# Reading a Binder Interface, One Substitution at a Time

## The two sequences

The target is a peptidase inhibitor family I36 protein from Streptomyces; the sequence shown may be one domain of it.

Target sequence: MAGPATADSSGASAAECPPGGSLCLYEGTDFTGERFTVSSLGPGGVCVSLVDHGWGDRARSAINTHSGHAAMFLNDDCLGGPYQVPGNSSLADFGSFVPKSVWVPAD

The binder is a minibinder of 77 residues.

Starting binder sequence: GKIKIKFKGKYYEKIDKDNRVLAIEDEDGNLYFVNYKKNPKTGKYDFVAAWKMSPDDKVSEIKGIYFDFDKLEAIVQ

Modelled complex:
């Protein structure tokens, strides 16, 4: 499985989510706290294990700058049903949903 | 009923000793996430569940999906 292009888990703000093809996961709601950024480096979409990167069950909000939809999963390895993060959109509060893996489009 | 789709050849697949996961995209921008689990008695990966995620922000569960990887086509139930 191809990993993400970056492992930036700093406290970067929502304004720093790279445009044009990133899924930015934030430890806090409302895009606060540490950020983990996921992008596909290949020609197709990719599943990324958050658990393998120390980000399992940590994210509480997301910004998706891909034009395509991304997905979050309660289980690792993108097992189970997707929780959609629409293209060019954000989810400020995951509520009770705490992801262990994500799928991102290639764009 | 059943729907025939054409899907893009750059799809995601991961197969390990317990699970097979597919993520495919059709020509209309719908994404299909498909789970299979290895049957220890037969050694084959049996369908468990699948979901369609549409461009208009809807996710629905699919009862079955059957692939022809040579033609890049599938039948969706």

## The site

The binder lays strands 2 to 5, and the loops beside them, against the target. At the centre, the binder's F33 sits among the target's A71, F73, P82 and W103, with A23 and L31 also against W103. M53 covers H69, A71, P82 and Q84, while W51 covers G80, G81 and P82. Toward one side, Y12 meets V46 and C47, K14 forms a salt bridge with D77, and N19, V21 and N35 gather around L79. K10 rests on P43.

Every structure and every binding outcome here is computed from models, not measured, so read each one as a prediction. Each candidate is compared with the running best, which at first is the starting design.

## Strand 2 and the central strands

The first candidate carries K14Y, F33Y and M53Q. K14 holds the salt bridge with D77; F33 and M53 fill the greasy centre. In what direction, if any, would these substitutions move binding?

Result: Downward, by a large predicted margin; the running best stays. The model no longer places the binder reliably, so no new contacts can be read. A likely reason is that the trio removes a charge facing D77 and adds polar groups to a hydrophobic centre.

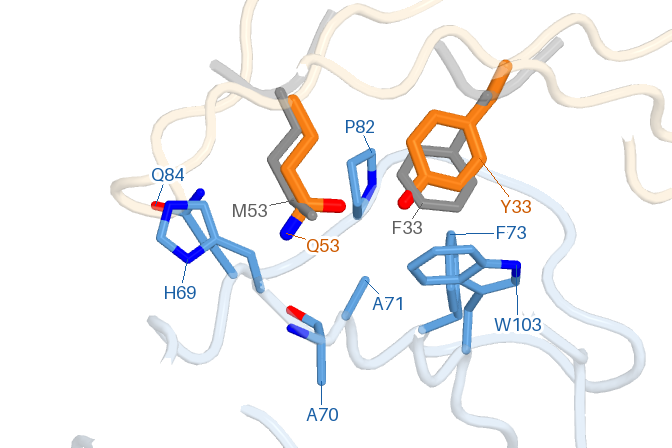
Close-up of F33Y and M53Q, with target residues including A71, F73, P82 and W103; old side chains are gray, new ones orange and the target's residues blue. Dashes in these pictures mark polar contacts in a single prediction; the text follows the consensus of the predictions, so the two can differ.

Next come Y12F and N19R. Y12 touches V46 and C47, and N19 touches L79. Is the pair tolerated without loss of affinity?

Result: No, affinity is predicted to fall a long way, and the running best stays. F12 keeps C47 but loses V46. R19 keeps L79 and even gains a salt bridge with D77. The contacts do not explain so large a drop: a new salt bridge is no guarantee of a better prediction.

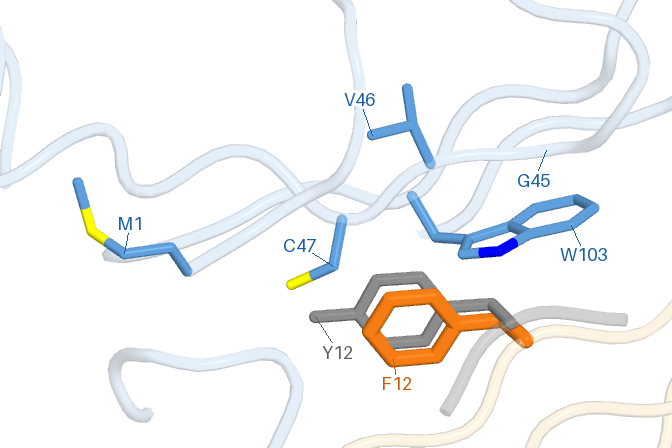
Close-up of Y12F beside the target's V46, C47 and W103.

Now take K14E, M53I and S54Q. K14 pairs with D77, M53 spans H69 to Q84, and the backbone of S54 hydrogen-bonds to H69 and Q84. Is this variant likely to gain or lose affinity?

Result: Likely to lose affinity, with a large predicted drop; the running best stays. The binder has no dependable placement. K14E probably contributes, since it sets a negative charge where a positive one faced the negative D77, but the three changes are not separated.

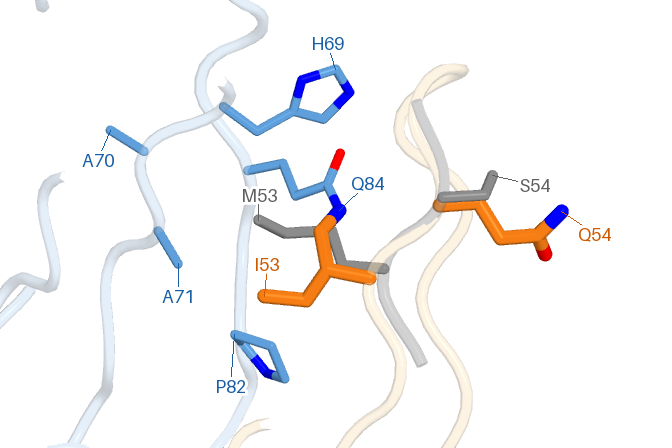
Close-up of M53I and S54Q near the target's H69, A71, P82 and Q84.

## Around W103 and L79

This candidate combines A23G, F33L and N35Q. A23 touches W103, F33 fills the centre, and N35 touches L79 while its side chain hydrogen-bonds to the backbone of G80. Could the set weaken the interaction?

Result: Yes, it is predicted to weaken it greatly, and the running best stays. The binder settles in a different pose, and none of the three new residues keeps a steady contact. Less hydrophobic bulk at 23 and the loss of the ring at 33 may both loosen the centre.

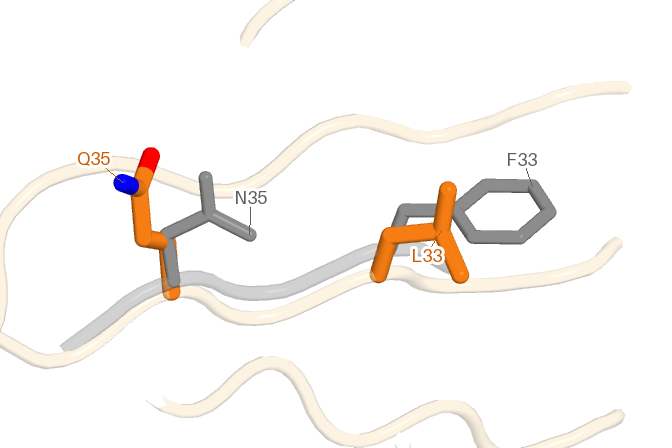
Close-up of F33L and N35Q, with the old binder laid onto the new pose and no target residue near enough to be drawn.

The next candidate stays hydrophobic throughout: A23L, L31F and F33L. All three original residues touch W103, and F33 also reaches A71, F73 and P82. In what direction, if any, would binding move?

Result: Downward, and by a large predicted margin; the running best stays. No trustworthy pose emerges. Hydrophobic character alone seems not to be enough; the sizes and shapes around W103 probably matter too.

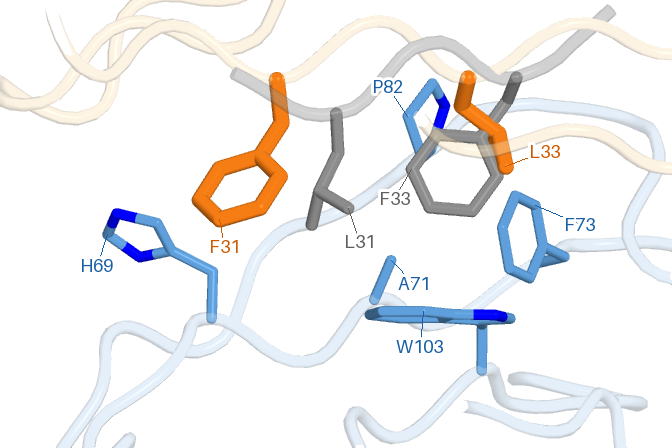
Close-up of L31F and F33L around the target's A71, F73, P82 and W103.

## The polar edge and its loop

Here the substitutions are N35Q and D57G. N35 touches L79 and hydrogen-bonds to the backbone of G80; D57 hydrogen-bonds to H69 and touches P86. Is the pair tolerated without loss of affinity?

Result: No, affinity is predicted to be lost, though less severely than in the candidates so far. The running best stays. Q35 reproduces both of N35's contacts, whereas G57 makes only faint contact with H69 and Q84. M53 also loses P82, and the backbone of residue 54 loses Q84. Glycine has no side chain to replace D57's interactions, which may be part of the cost.

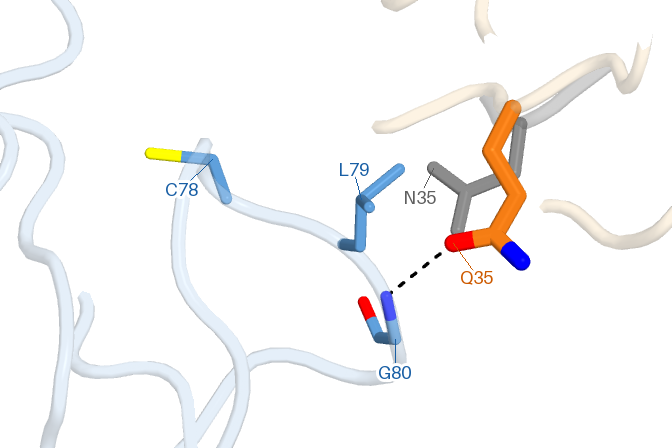
Close-up of N35Q near the target's C78, L79 and G80.

Next are Y12H and F33E. Y12 lies on V46 and C47, and F33 on A71, F73, P82 and W103. Is this variant likely to gain or lose affinity?

Result: Likely to lose affinity, by a large predicted margin; the running best stays. The complex cannot be placed with confidence. The probable problem is a charged glutamate in a hydrophobic centre, although Y12H changes at the same time.

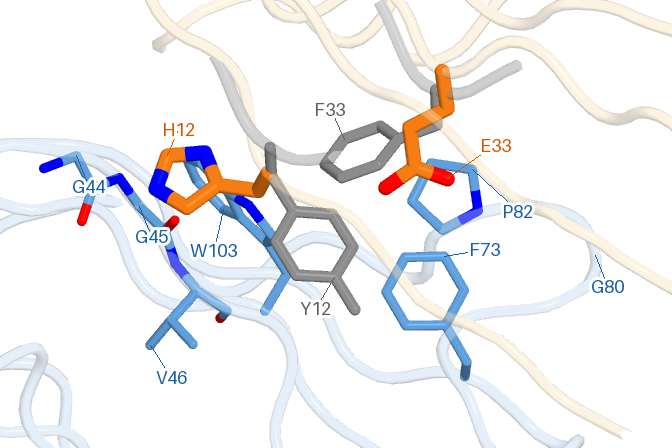
Close-up of Y12H and F33E, with target residues including V46, F73, P82 and W103.

## Strand 2 meets strand 3

Now consider Y12M and S54A. Y12 touches V46 and C47; S54 uses its backbone to hydrogen-bond to H69 and Q84. Could the pair weaken the interaction?

Result: Unlikely; it is predicted to strengthen it. This candidate becomes the running best, so M12 and A54 are carried forward. M12 keeps V46 and C47 and adds W103, K14 gains contact with C47 and D77, and V21 gains C78. In exchange, A54 keeps only the Q84 hydrogen bond and D57 loses H69 and P86. Methionine's long hydrophobic side chain plausibly suits this patch, but the two substitutions are not tested apart.

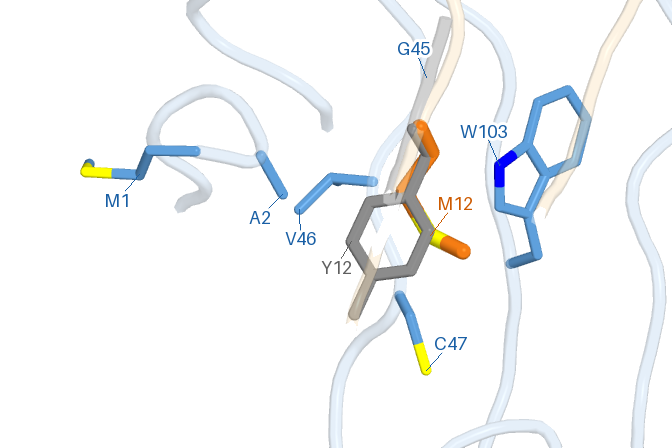
Close-up of Y12M beside the target's V46, C47 and W103.

The next candidate brings V21S and A23E. V21 touches C78 and L79, and A23 touches W103. In what direction, if any, would binding move?

Result: Downward, with a large predicted loss; the running best stays. No pose can be relied on. A polar residue and a charged one replace two hydrophobic contacts, a likely reason for the loss.

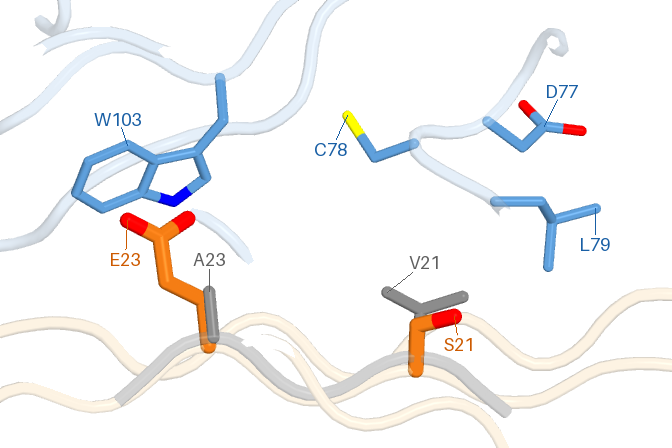
Close-up of V21S and A23E near the target's D77, C78, L79 and W103.

Then K14R and V21A. K14 touches C47 and D77 and keeps its salt bridge with D77; V21 touches C78 and L79. Is the pair tolerated without loss of affinity?

Result: No, affinity is predicted to drop sharply, and the running best stays. R14 keeps everything K14 had and adds a hydrogen bond to the backbone of C47. A21 only grazes D77, C78 and L79. The smaller alanine is therefore the likelier weak point, though this is not proven.

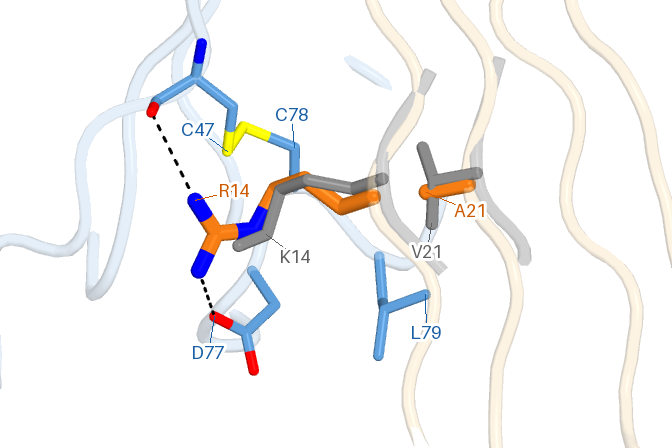
Close-up of K14R and V21A near the target's C47, D77, C78 and L79.

## W51, the 54 loop and the D77 corner

This candidate has W51T and A54S. W51 covers G80, G81 and P82, and the backbone of A54 hydrogen-bonds to Q84. Is it likely to gain or lose affinity?

Result: Likely to lose affinity, with a large predicted drop; the running best stays. The binder's placement becomes unreliable. Threonine cannot offer tryptophan's broad aromatic surface. Serine at 54 was already present in the starting design, which makes W51T the stronger suspect without settling the matter.

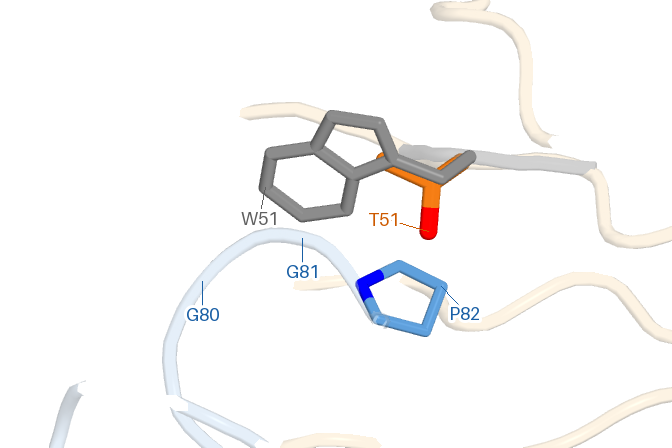
Close-up of W51T against the target's G80, G81 and P82.

Three substitutions follow: D16N, N19Y and A54P. D16 places a negative charge near the negative D77, N19 touches L79, and A54 has its backbone hydrogen bond to Q84. Could they weaken the interaction?

Result: Unlikely; they are predicted to strengthen it. N16, Y19 and P54 join the running best. Y19 keeps L79 and gains contact and a hydrogen bond with D77, while N16 makes no steady contact. There are costs: P54 touches H69 and Q84 only lightly, K14 loses C47, the backbone of P55 loses H69, and V59 loses P82. Easing the repulsion at D77 and adding Y19's contacts may outweigh these, but the credit cannot be divided.

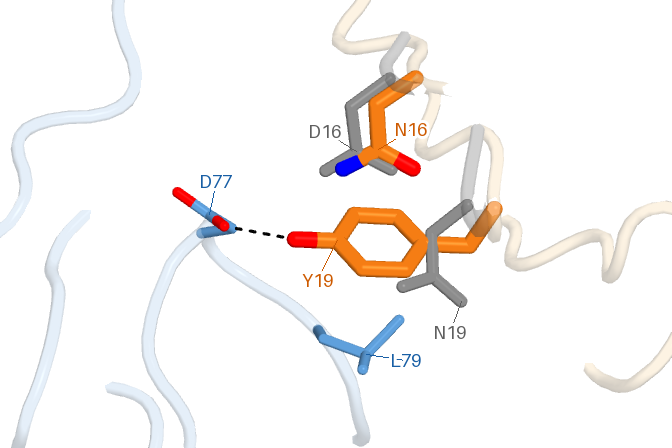
Close-up of D16N and N19Y near the target's D77 and L79.

## Back to the hydrophobic centre

The next pair is L31I and M53H. L31 touches W103; M53 touches H69, A71, P82 and Q84. In what direction, if any, would binding move?

Result: Downward, by a large predicted margin; the running best stays. No secure pose remains. Histidine is more polar than methionine, a plausible fault beside A71 and P82, but the role of L31I is unresolved.

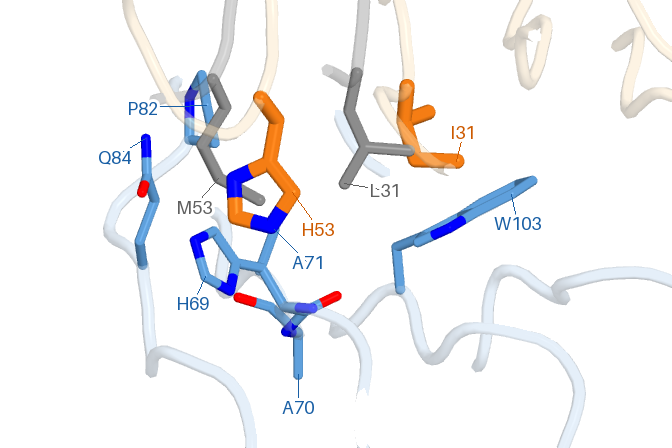
Close-up of L31I and M53H, with target residues including H69, A71, P82 and W103.

Now V21K and P54S. V21 touches C78 and L79, and P54 lightly touches H69 and Q84. Is the pair tolerated without loss of affinity?

Result: No, affinity is predicted to be lost by a wide margin, and the running best stays. The model settles on no credible arrangement. Putting a charged lysine where valine meets L79 is the likely difficulty.

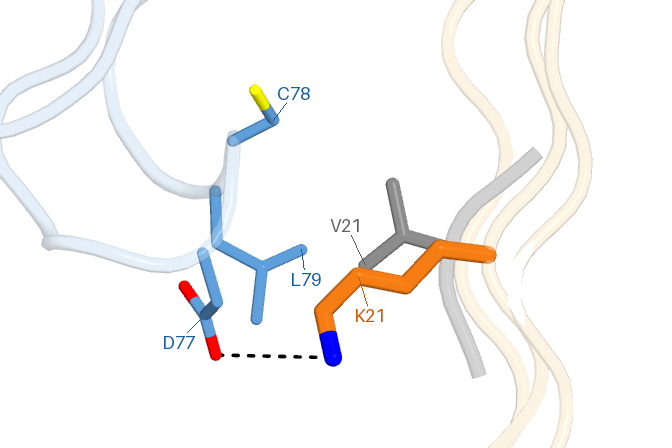
Close-up of V21K near the target's D77, C78 and L79.

Next, V21S and N35D. V21 again touches C78 and L79; N35 touches L79 and hydrogen-bonds to the backbone of G80. Is this variant likely to gain or lose affinity?

Result: Likely to lose affinity, with a large predicted fall; the running best stays. S21 only brushes L79, and D35 only brushes G80. K10 loses P43, and Y19 loses its contact and hydrogen bond with D77. Swapping a hydrophobic residue for a polar one and a neutral residue for a charged one probably costs contacts on both strands.

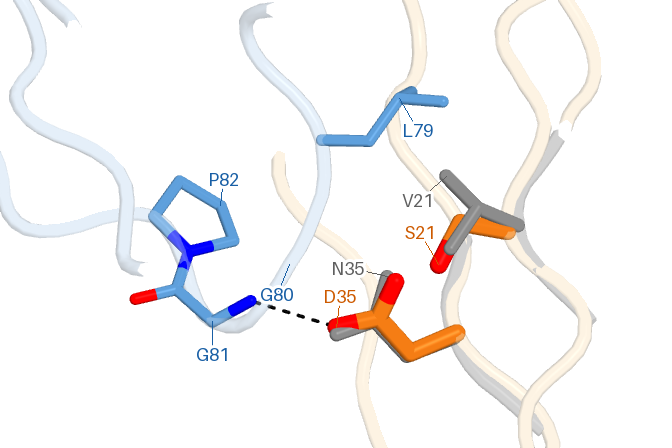
Close-up of V21S and N35D near the target's L79, G80, G81 and P82, with the old binder laid onto the new pose.

The following candidate pairs F33L with P54L. F33 sits among A71, F73, P82 and W103, while P54 lightly touches H69 and Q84. Could this weaken the interaction?

Result: Yes, it is predicted to weaken it greatly; the running best stays. The pose cannot be trusted. Leucine is hydrophobic but lacks phenylalanine's aromatic ring, which may matter beside F73 and W103.

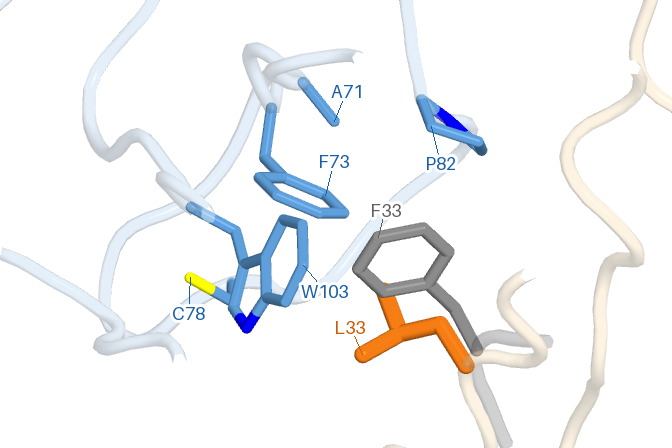
Close-up of F33L near the target's A71, F73, P82 and W103.

Consider, too, K10E, V21F and F33Y. K10 rests on P43, V21 on C78 and L79, and F33 in the central cluster. In what direction, if any, would binding move?

Result: Downward, by a large predicted margin; the running best stays. No firm placement is found. The tyrosine's added polar group and the larger ring at 21 may both fit poorly, but nothing here separates them from K10E.

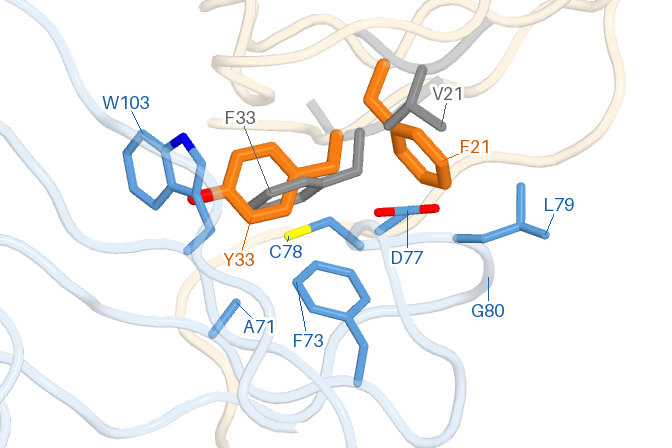
Close-up of V21F and F33Y, with target residues including A71, F73, L79 and W103.

## The final design

The overall best is the candidate that added D16N, N19Y and A54P to Y12M and the earlier change at 54. It is predicted to bind better than the starting design, and its modelled interface is confident.

Final binder sequence: GKIKIKFKGKYMEKINKDYRVLAIEDEDGNLYFVNYKKNPKTGKYDFVAAWKMPPDDKVSEIKGIYFDFDKLEAIVQ

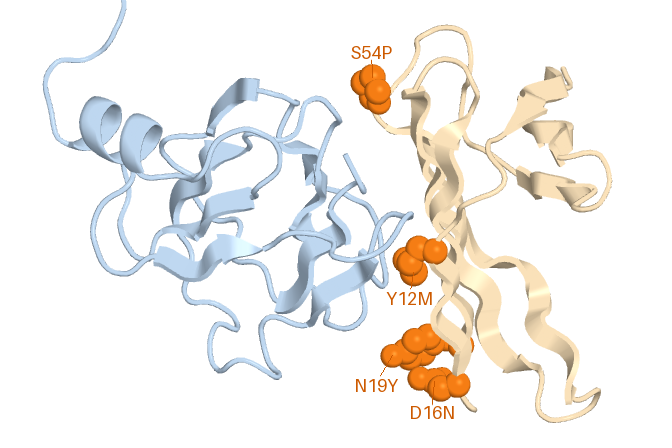
The whole final complex, with the target pale blue, the binder pale orange and the side chains that differ from the start as orange spheres.

## What this target wants from a binder

The predictions favor a hydrophobic centre built on F33, M53 and W51. At 33, tyrosine, leucine and glutamate all appear only in losing candidates, so an aromatic ring without an added polar group looks best. At 53, glutamine, isoleucine and histidine fare no better, which favors keeping methionine. W51 has one losing replacement, threonine, so its broad surface over G80, G81 and P82 seems worth keeping.

Beside that centre, V21 favors a hydrophobic side chain of middling size: serine, alanine, lysine and phenylalanine all lose in company. A23 and L31 are also best left alone, on similarly shared evidence. At 12, methionine is the favored choice.

Near the negative D77, the predictions favor a positive residue at 14 and, more tentatively, tyrosine at 19 with no negative charge at 16. Arginine at 14 keeps its contacts, so its losing candidate does not rule it out. N35 should keep its hydrogen bond to G80; glutamine can copy it, while aspartate does not. Position 54 accepts serine, alanine or proline in well-placed designs, so it looks more forgiving.

Above all, avoid putting charge or extra polarity into the centre, and do not count contacts alone: N19R gains a salt bridge in a candidate that still falls far behind. Since nearly every substitution was tried in company, treat these as leanings to test one at a time.